# Point mutations in a nanobody designed against a DUF370 protein

The nanobody covers a largely hydrophobic patch of beta strands, bordered by helices, on a DUF370 domain-containing protein from Bacillota. All structures and effects on binding described here come from computation, not experiment.

Target sequence: MYVHLGETTVVRAENILGIFDLDNTSVSKHTRDFLGRAEKAGQVTNVSYELPRSFIVCVEQGKTRVYISQISTATLKLRAAKALQ

Starting nanobody sequence: EVQLVESGGGLVQPGGSLRLSCAASRFTIRSFWMYWVRQAPGKGLEWVSEITPGDGETKYPDSVKGRFTISRDNAKNTLYLQMNSLRPEDTAVYYCAAFGMVDSGGEDELTAYRGQGTLVTVSS

A model of the two together, with the target as the first chain:
């Protein structure tokens, strides 16, 4: 039902649209620009201030939000799969 | 209103191929993150391909890499998923999805869309 994104941040698994990698040095300019624009719009939650490894796109009550997490996409995808049972 | 309409699903034998289409209306797909997800019976969502806005960088998980190819036709505003060497494990409902920033009245807003899905069945 819930997926831990790190620290005290949890989301409902059914609200996750996608889990995307930030953990490589080839993160595109479009990705960086997108995250900056989403942050200016107030739609980003930084789960921690550690080195980001993933971003998670969620829809919660009709509103879209991005979570930036220090946890890898591989780990989060496993957690999401378990939460959907 | 914005719509993503998937088509091209069906019944195919193992080793076969299908091409899925996703026609988008009321937004420009080149400006959005476009991706395909699938849901097999009794399982969670699996992200199977994505294409970045602008330059069109593509990514795939190991489960489909080398067999699936995402592409887009910006002139037709249509996203595609070419699926080759299909296996029974590829049986799922396939969804087209998008997210990106929409500038309406000078204000950016992060927005997401998902289609209704198209069924792909791989069975002998």
């Amino acid at each position: 039902m819930y997926v831990h994104l790190g620290e005290t941040t949890v989301v409902r698994a059914e609200n996750i649209l996608g889990i995307f990698d930030l953990d490589n040095t080839s993160v595109s300019k479009h990705t960086r620009d997108f995250l900056g624009r989403a942050e200016k719009a107030g739609q980003v939650t930084n789960v921690s201030y550690e080195l980001p490894r993933s971003f998670i796109v969620c829809v919660e009550q009709g509103k879209t939000r991005v979570y930036i997490s220090q946890i890898s996409t591989a780990t989060l995808k496993l957690r999401a799969a378990k939460a959907l049972q | 209103e914005v719509q993503l309409v998937e088509s091209g699903g069906g019944l195919v034998q193992p080793g076969g191929s299908l091409r899925l289409s996703c026609a988008a209306s009321r937004f420009t797909i080149r400006s959005f993150w476009m991706y395909w997800v699938r849901q097999a019976p009794g399982k969670g969502l699996e992200w199977v391909s994505e294409i970045t806005p602008g330059d069109g960088e593509t990514k795939y998980p190991d489960s489909v890499k080398g067999r699936f190819t995402i592409s887009r036709d910006n002139a037709k505003n249509t996203l595609y998923l070419q699926m080759n060497s299909l296996r029974p494990e590829d049986t799922a409902v396939y969804y087209c999805a998008a997210f990106g920033m929409v500038d309406s009245g000078g204000e950016d807003e992060l927005t997401a869309y998902r289609g209704q899905g198209t069924l792909v069945t791989v069975s002998s």

Numbering is sequential along each chain and follows no antibody scheme. At the start, binder Y35 and W47 lie against the target strand carrying L17, while binder F99, M101 and L110, all in CDR3, gather around target F34. Each mutant is compared with the working design, the best sequence up to that point.

Mutant 1. A112->I, in CDR3, is predicted to impair binding severely. The alanine only grazes target L17, V59 and T64, and with isoleucine the nanobody cannot be placed reliably. There is probably too little room beside these strands for a branched side chain. Alanine stays.

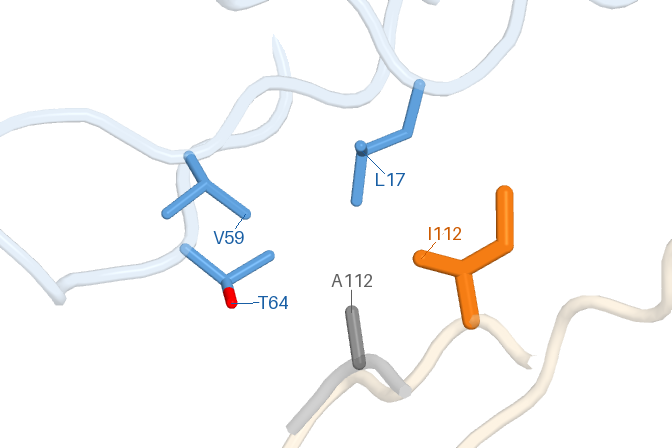
A112->I beside target L17, V59 and T64, with the old side chain gray, the new one orange and target residues blue. Only one of the repeated predictions is pictured each time, with dashes for its possible hydrogen bonds; the discussion ignores those that don't recur across predictions.

Mutant 2. With G54->Y, in CDR2, the modelled interface improves. Glycine makes no lasting contact, whereas tyrosine rests against H30 on a target helix. Its ring plausibly supplies a flat partner for a histidine that glycine cannot reach. Y54 joins the working design.

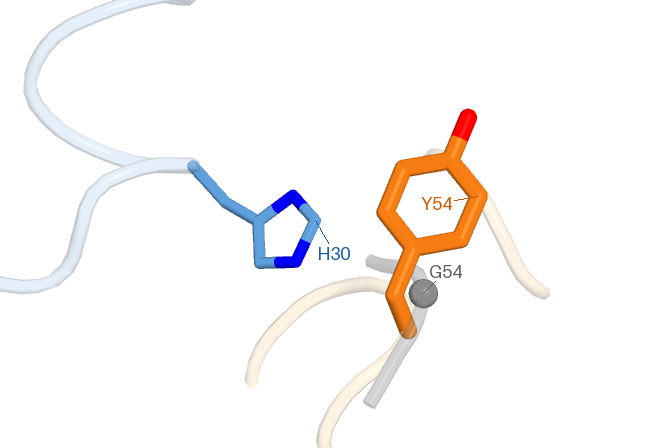
G54->Y beside target H30.

Mutant 3. M101->F, in CDR3, is expected to reduce affinity. Both side chains meet target F34, R37 and A38, but binder W33 loses target F34, and binder L110 no longer lies against target Q43 and R65. The rigid ring may displace neighbours that flexible methionine accommodates. Methionine is retained.

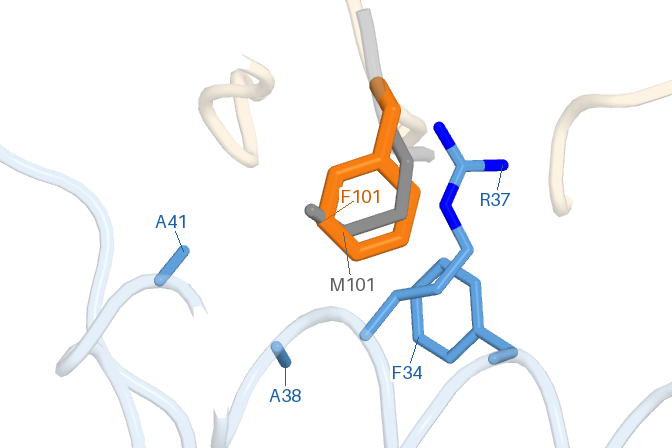
M101->F with target F34, R37, A38 and A41.

Mutant 4. T111->V leaves predicted binding essentially unchanged. Either residue at this CDR3 position merely brushes target T64, so exchanging a hydroxyl for a methyl group appears to matter little. The working design keeps threonine.

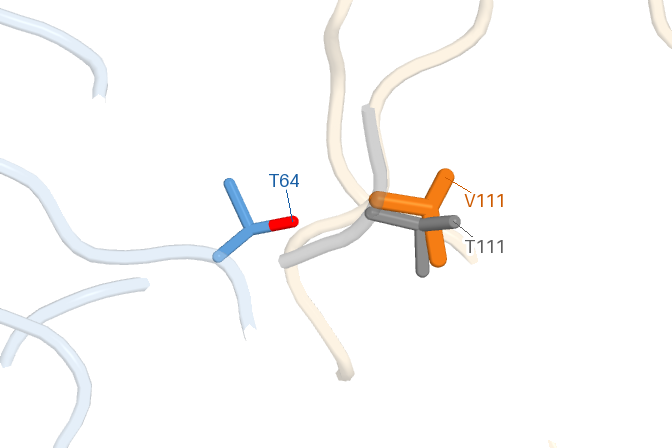
T111->V next to target T64.

Mutant 5. After F99->H, in CDR3, the modelled interaction gets stronger. Histidine keeps target F20, F34 and V57 but gives up F55. Binder Y35, W47 and A97 gain contacts with target G18, A80 and L17, respectively, although Y35 loses its hydrogen bond to the L17 backbone. The smaller ring may let the surrounding surface settle closer. H99 is carried forward.

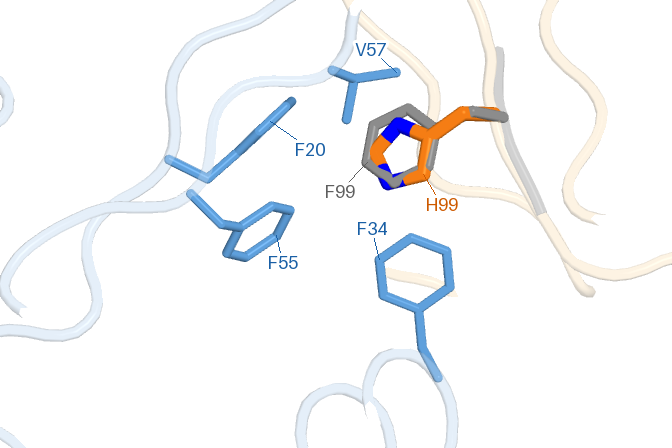
F99->H among target F20, F34, F55 and V57.

Mutant 6. W33->Y, in CDR1, makes the nanobody less likely to bind, by the model. Tryptophan spans target F20, T31 and F34, while tyrosine touches F20 and F55. Losing the helix contacts seems to outweigh the gains, which include binder L45 meeting target L84. Tryptophan stays.

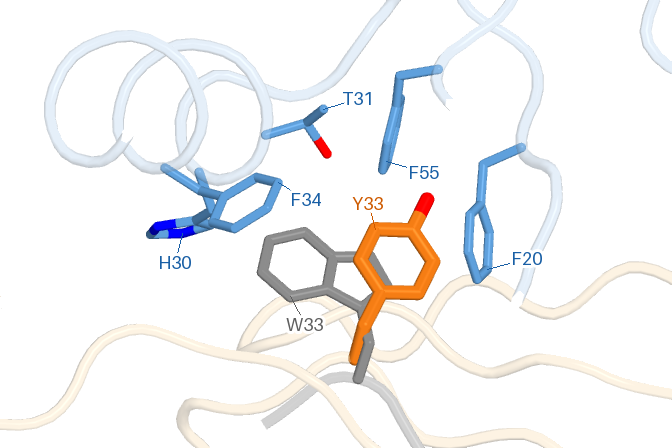
W33->Y with target F20, H30, T31, F34 and F55.

Mutant 7. With H99->V, the modelled interface deteriorates sharply. Valine still reaches target F20, F34 and V57. Binder A97 loses target L17, binder A112 trades target T64 for L17, and binder Y35 regains its hydrogen bond. These small exchanges hardly explain the size of the loss, though a branched side chain may fill the site less well than a flat ring. Histidine remains.

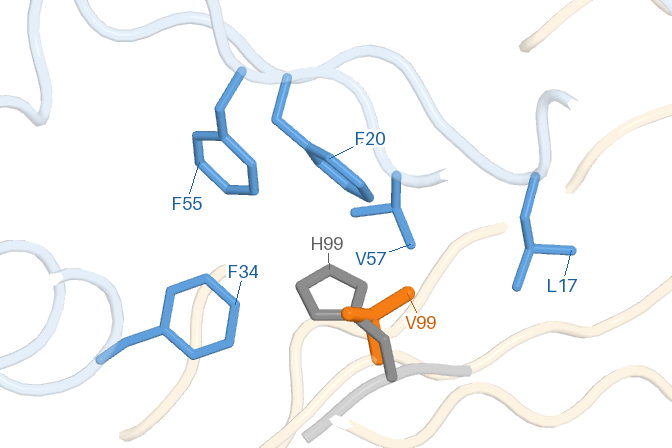
H99->V among target L17, F20, F34, F55 and V57.

Mutant 8. A112->G is expected to enhance affinity. Alanine rests against target T64 in the working design, whereas glycine forms a hydrogen bond to it through the binder backbone. Removing the methyl group probably lets the loop approach or turn more freely, consistent with the poor result for bulky isoleucine. G112 is adopted.

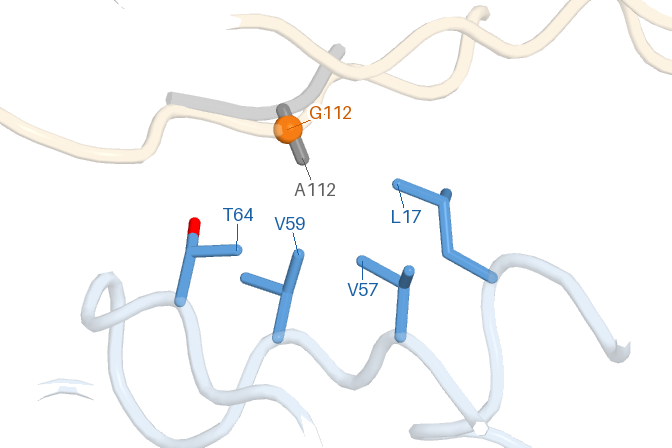
A112->G near target L17, V57, V59 and T64.

Mutant 9. By the model, L110->P is far less likely to bind. This CDR3 leucine nestles among target F34, A38, Q43, T64, R65 and V66, and its backbone hydrogen-bonds to Q43. Proline yields no dependable bound arrangement, perhaps because it has less reach, restricts the loop and lacks a backbone NH. Leucine is kept.

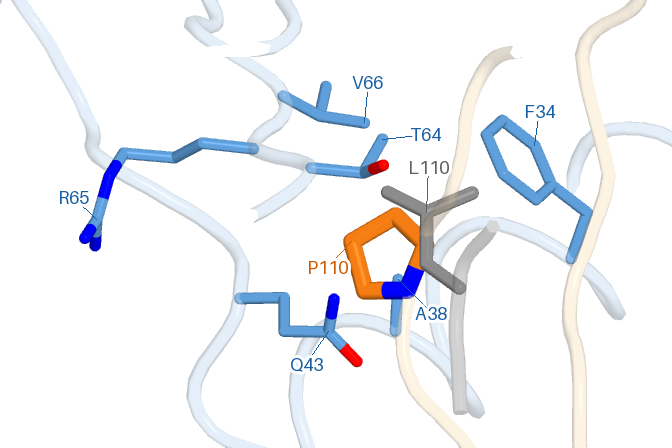
L110->P, overlaid on the working design's pose, with target F34, A38, Q43, T64, R65 and V66.

Mutant 10. H99->Y makes the modelled interaction much weaker. Tyrosine adds target F55 to the contacts histidine makes, but the nanobody moves on the target. Binder Y35 and W47 lose packing against target G18 and L17, respectively, and a backbone hydrogen bond between binder G44 and target A81 disappears. The longer side chain apparently gains local contact at the expense of overall fit, and is not kept.

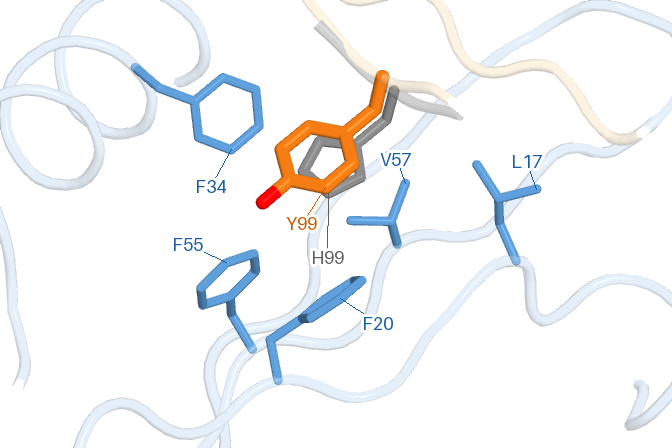
H99->Y with target L17, F20, F34, F55 and V57.

Mutant 11. L110->Y is predicted to impair binding greatly. Leucine's place between the target's F34 helix and V66 strand gives way to a complex too uncertain to assign contacts. Together with the proline result, this suggests a pocket that suits the size and shape of leucine, which stays.

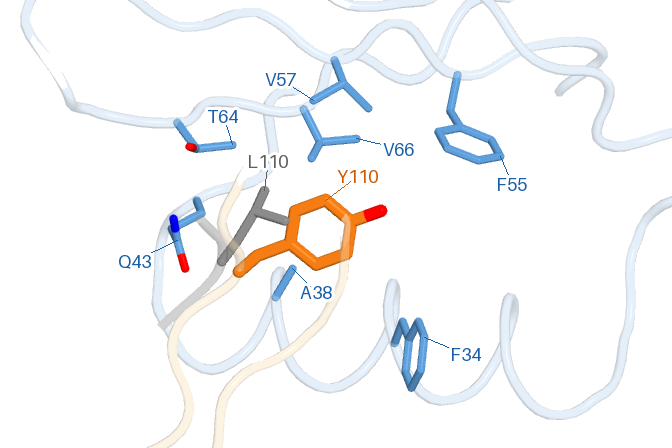
L110->Y among target F34, A38, Q43, F55, V57, T64 and V66.

Mutant 12. When W33->Y is made with G112 present, the modelled interface deteriorates. Tryptophan here lies along target H30, T31 and F34, and tyrosine replaces that packing with a hydrogen bond to T31. In both backgrounds, the broader indole seems better at covering this helix. W33 is retained.

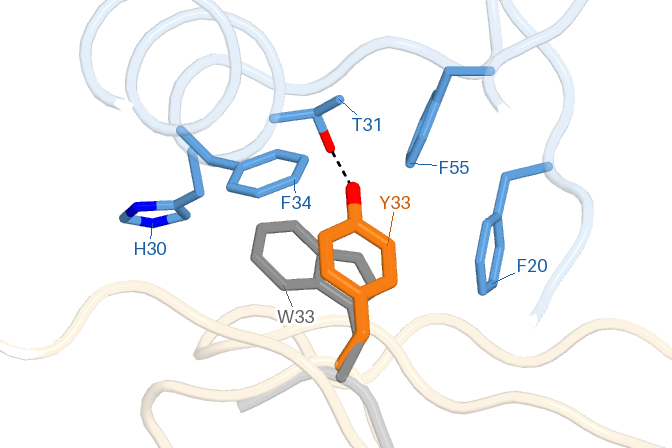
W33->Y in the G112 background, with target F20, H30, T31, F34 and F55.

Mutant 13. A97->V, at the base of CDR3, is expected to reduce affinity substantially. Alanine sits against target L17, while the valine mutant has no well-defined position on the target. The extra methyl groups may crowd a close fit or disturb the base of the loop. The working design keeps alanine.

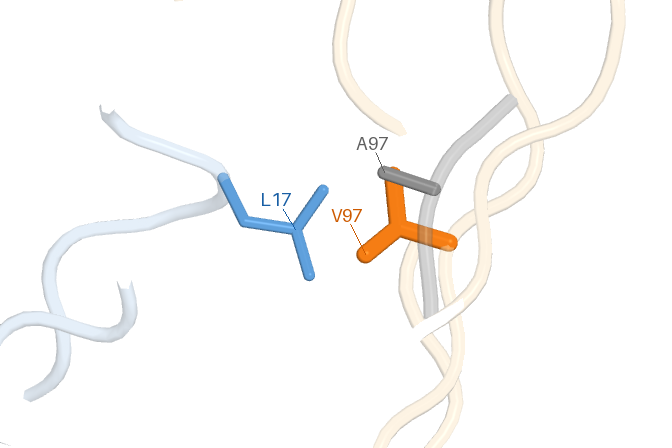
A97->V beside target L17.

Mutant 14. The modelled interaction gets far weaker with H99->M. Methionine keeps target F20, F34 and V57 and adds L17, but binder W47 loses both its packing and its hydrogen bond with L17. Binder W33 leaves target H30 for F20 and F55, and binder Y35 recovers its hydrogen bond. As with tyrosine, extra reach may unsettle the neighbours. Histidine stays.

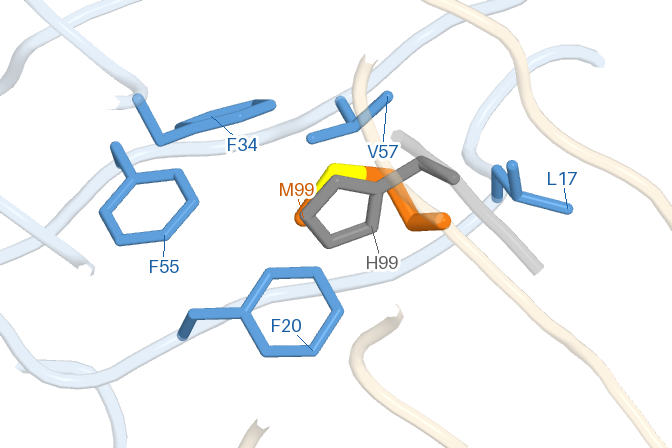
H99->M among target L17, F20, F34, F55 and V57.

Mutant 15. E109->K, in CDR3, is much less likely to bind, by the model. Neither side chain does more than skim target Q43. Farther away, binder G44 loses its backbone hydrogen bond with target A81, and binder W47 loses packing against target I16 and L17. The charge reversal presumably acts indirectly, and it is not carried forward.

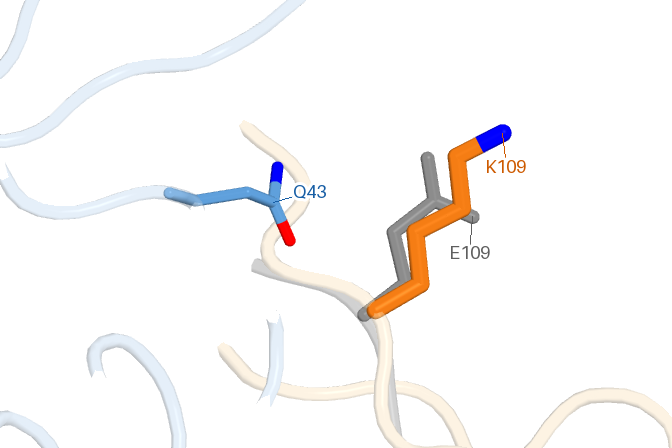
E109->K next to target Q43.

Mutant 16. H99->E is predicted to impair binding severely. Histidine sits among target F20, F34 and V57, but with glutamate the model finds no convincing complex. Burying a carboxylate among these nonpolar side chains is probably costly. H99 remains.

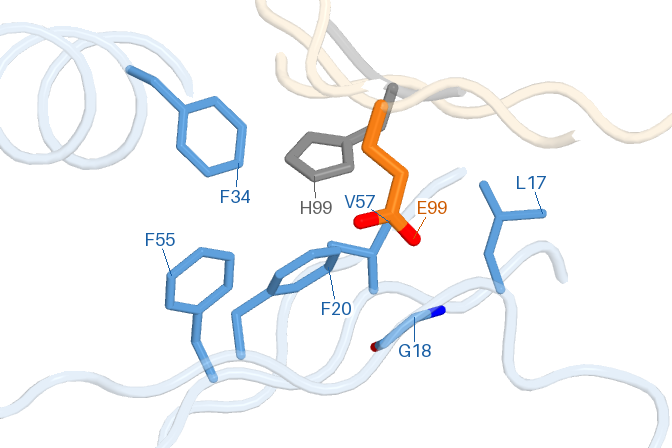
H99->E, overlaid on the working design's pose, with target L17, G18, F20, F34, F55 and V57.

Mutant 17. With E109->G, the modelled interface deteriorates greatly. Contact with target Q43 is marginal before and after, so the contacts do not explain the result. Since lysine also fares badly, glutamate may support the loop's shape or provide a favorable charge. It is retained.

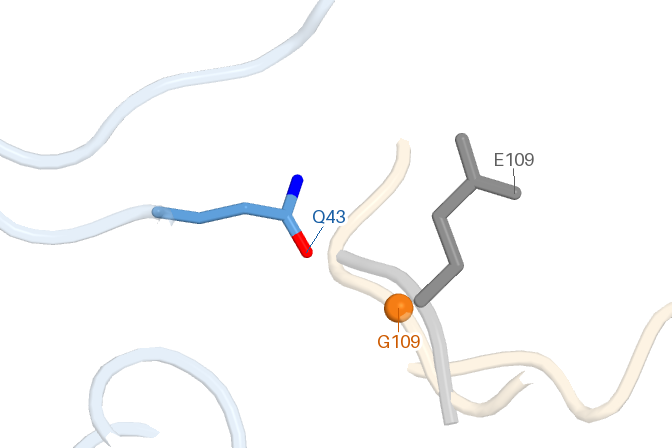
E109->G beside target Q43.

The best design overall carries G54->Y + F99->H + A112->G. It is predicted to bind far better than the starting nanobody, and its interface is modelled with confidence.

Final nanobody sequence: EVQLVESGGGLVQPGGSLRLSCAASRFTIRSFWMYWVRQAPGKGLEWVSEITPYDGETKYPDSVKGRFTISRDNAKNTLYLQMNSLRPEDTAVYYCAAHGMVDSGGEDELTGYRGQGTLVTVSS

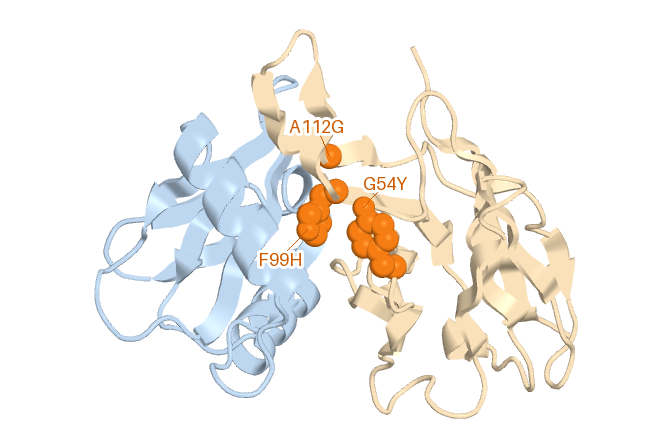
The final complex, with the target pale blue, the binder pale orange and the side chains that differ from the start as orange spheres.

The predictions favor a binder that fits closely over target L17, F20, F34 and V57 without overfilling the space. In binder CDR3, they prefer histidine's compact ring at 99, flexible methionine at 101 along the target helix, and leucine at 110 between helix and strand. Small residues suit the close approaches: alanine at 97 against target L17, and glycine at 112 for a backbone hydrogen bond to target T64. Broad aromatics suit the helix around target H30, with tryptophan at binder position 33 and tyrosine at 54.

Other modelled contacts are untested by mutation. Binder Y35 and W47 cover the target's L17 strand, binder G44 and R114 hydrogen-bond to the target backbone, and binder K59 and D108 form salt bridges with target D21 and R37, respectively.

On the binder, the predictions argue against added bulk at 97 or 112, tyrosine at 33, phenylalanine at 101, proline or tyrosine at 110, and valine, tyrosine, methionine or glutamate at 99. They also favor keeping E109, despite its scant contact with the target. A side chain that touches more of the target is not necessarily preferred, especially if its neighbours lose contacts of their own.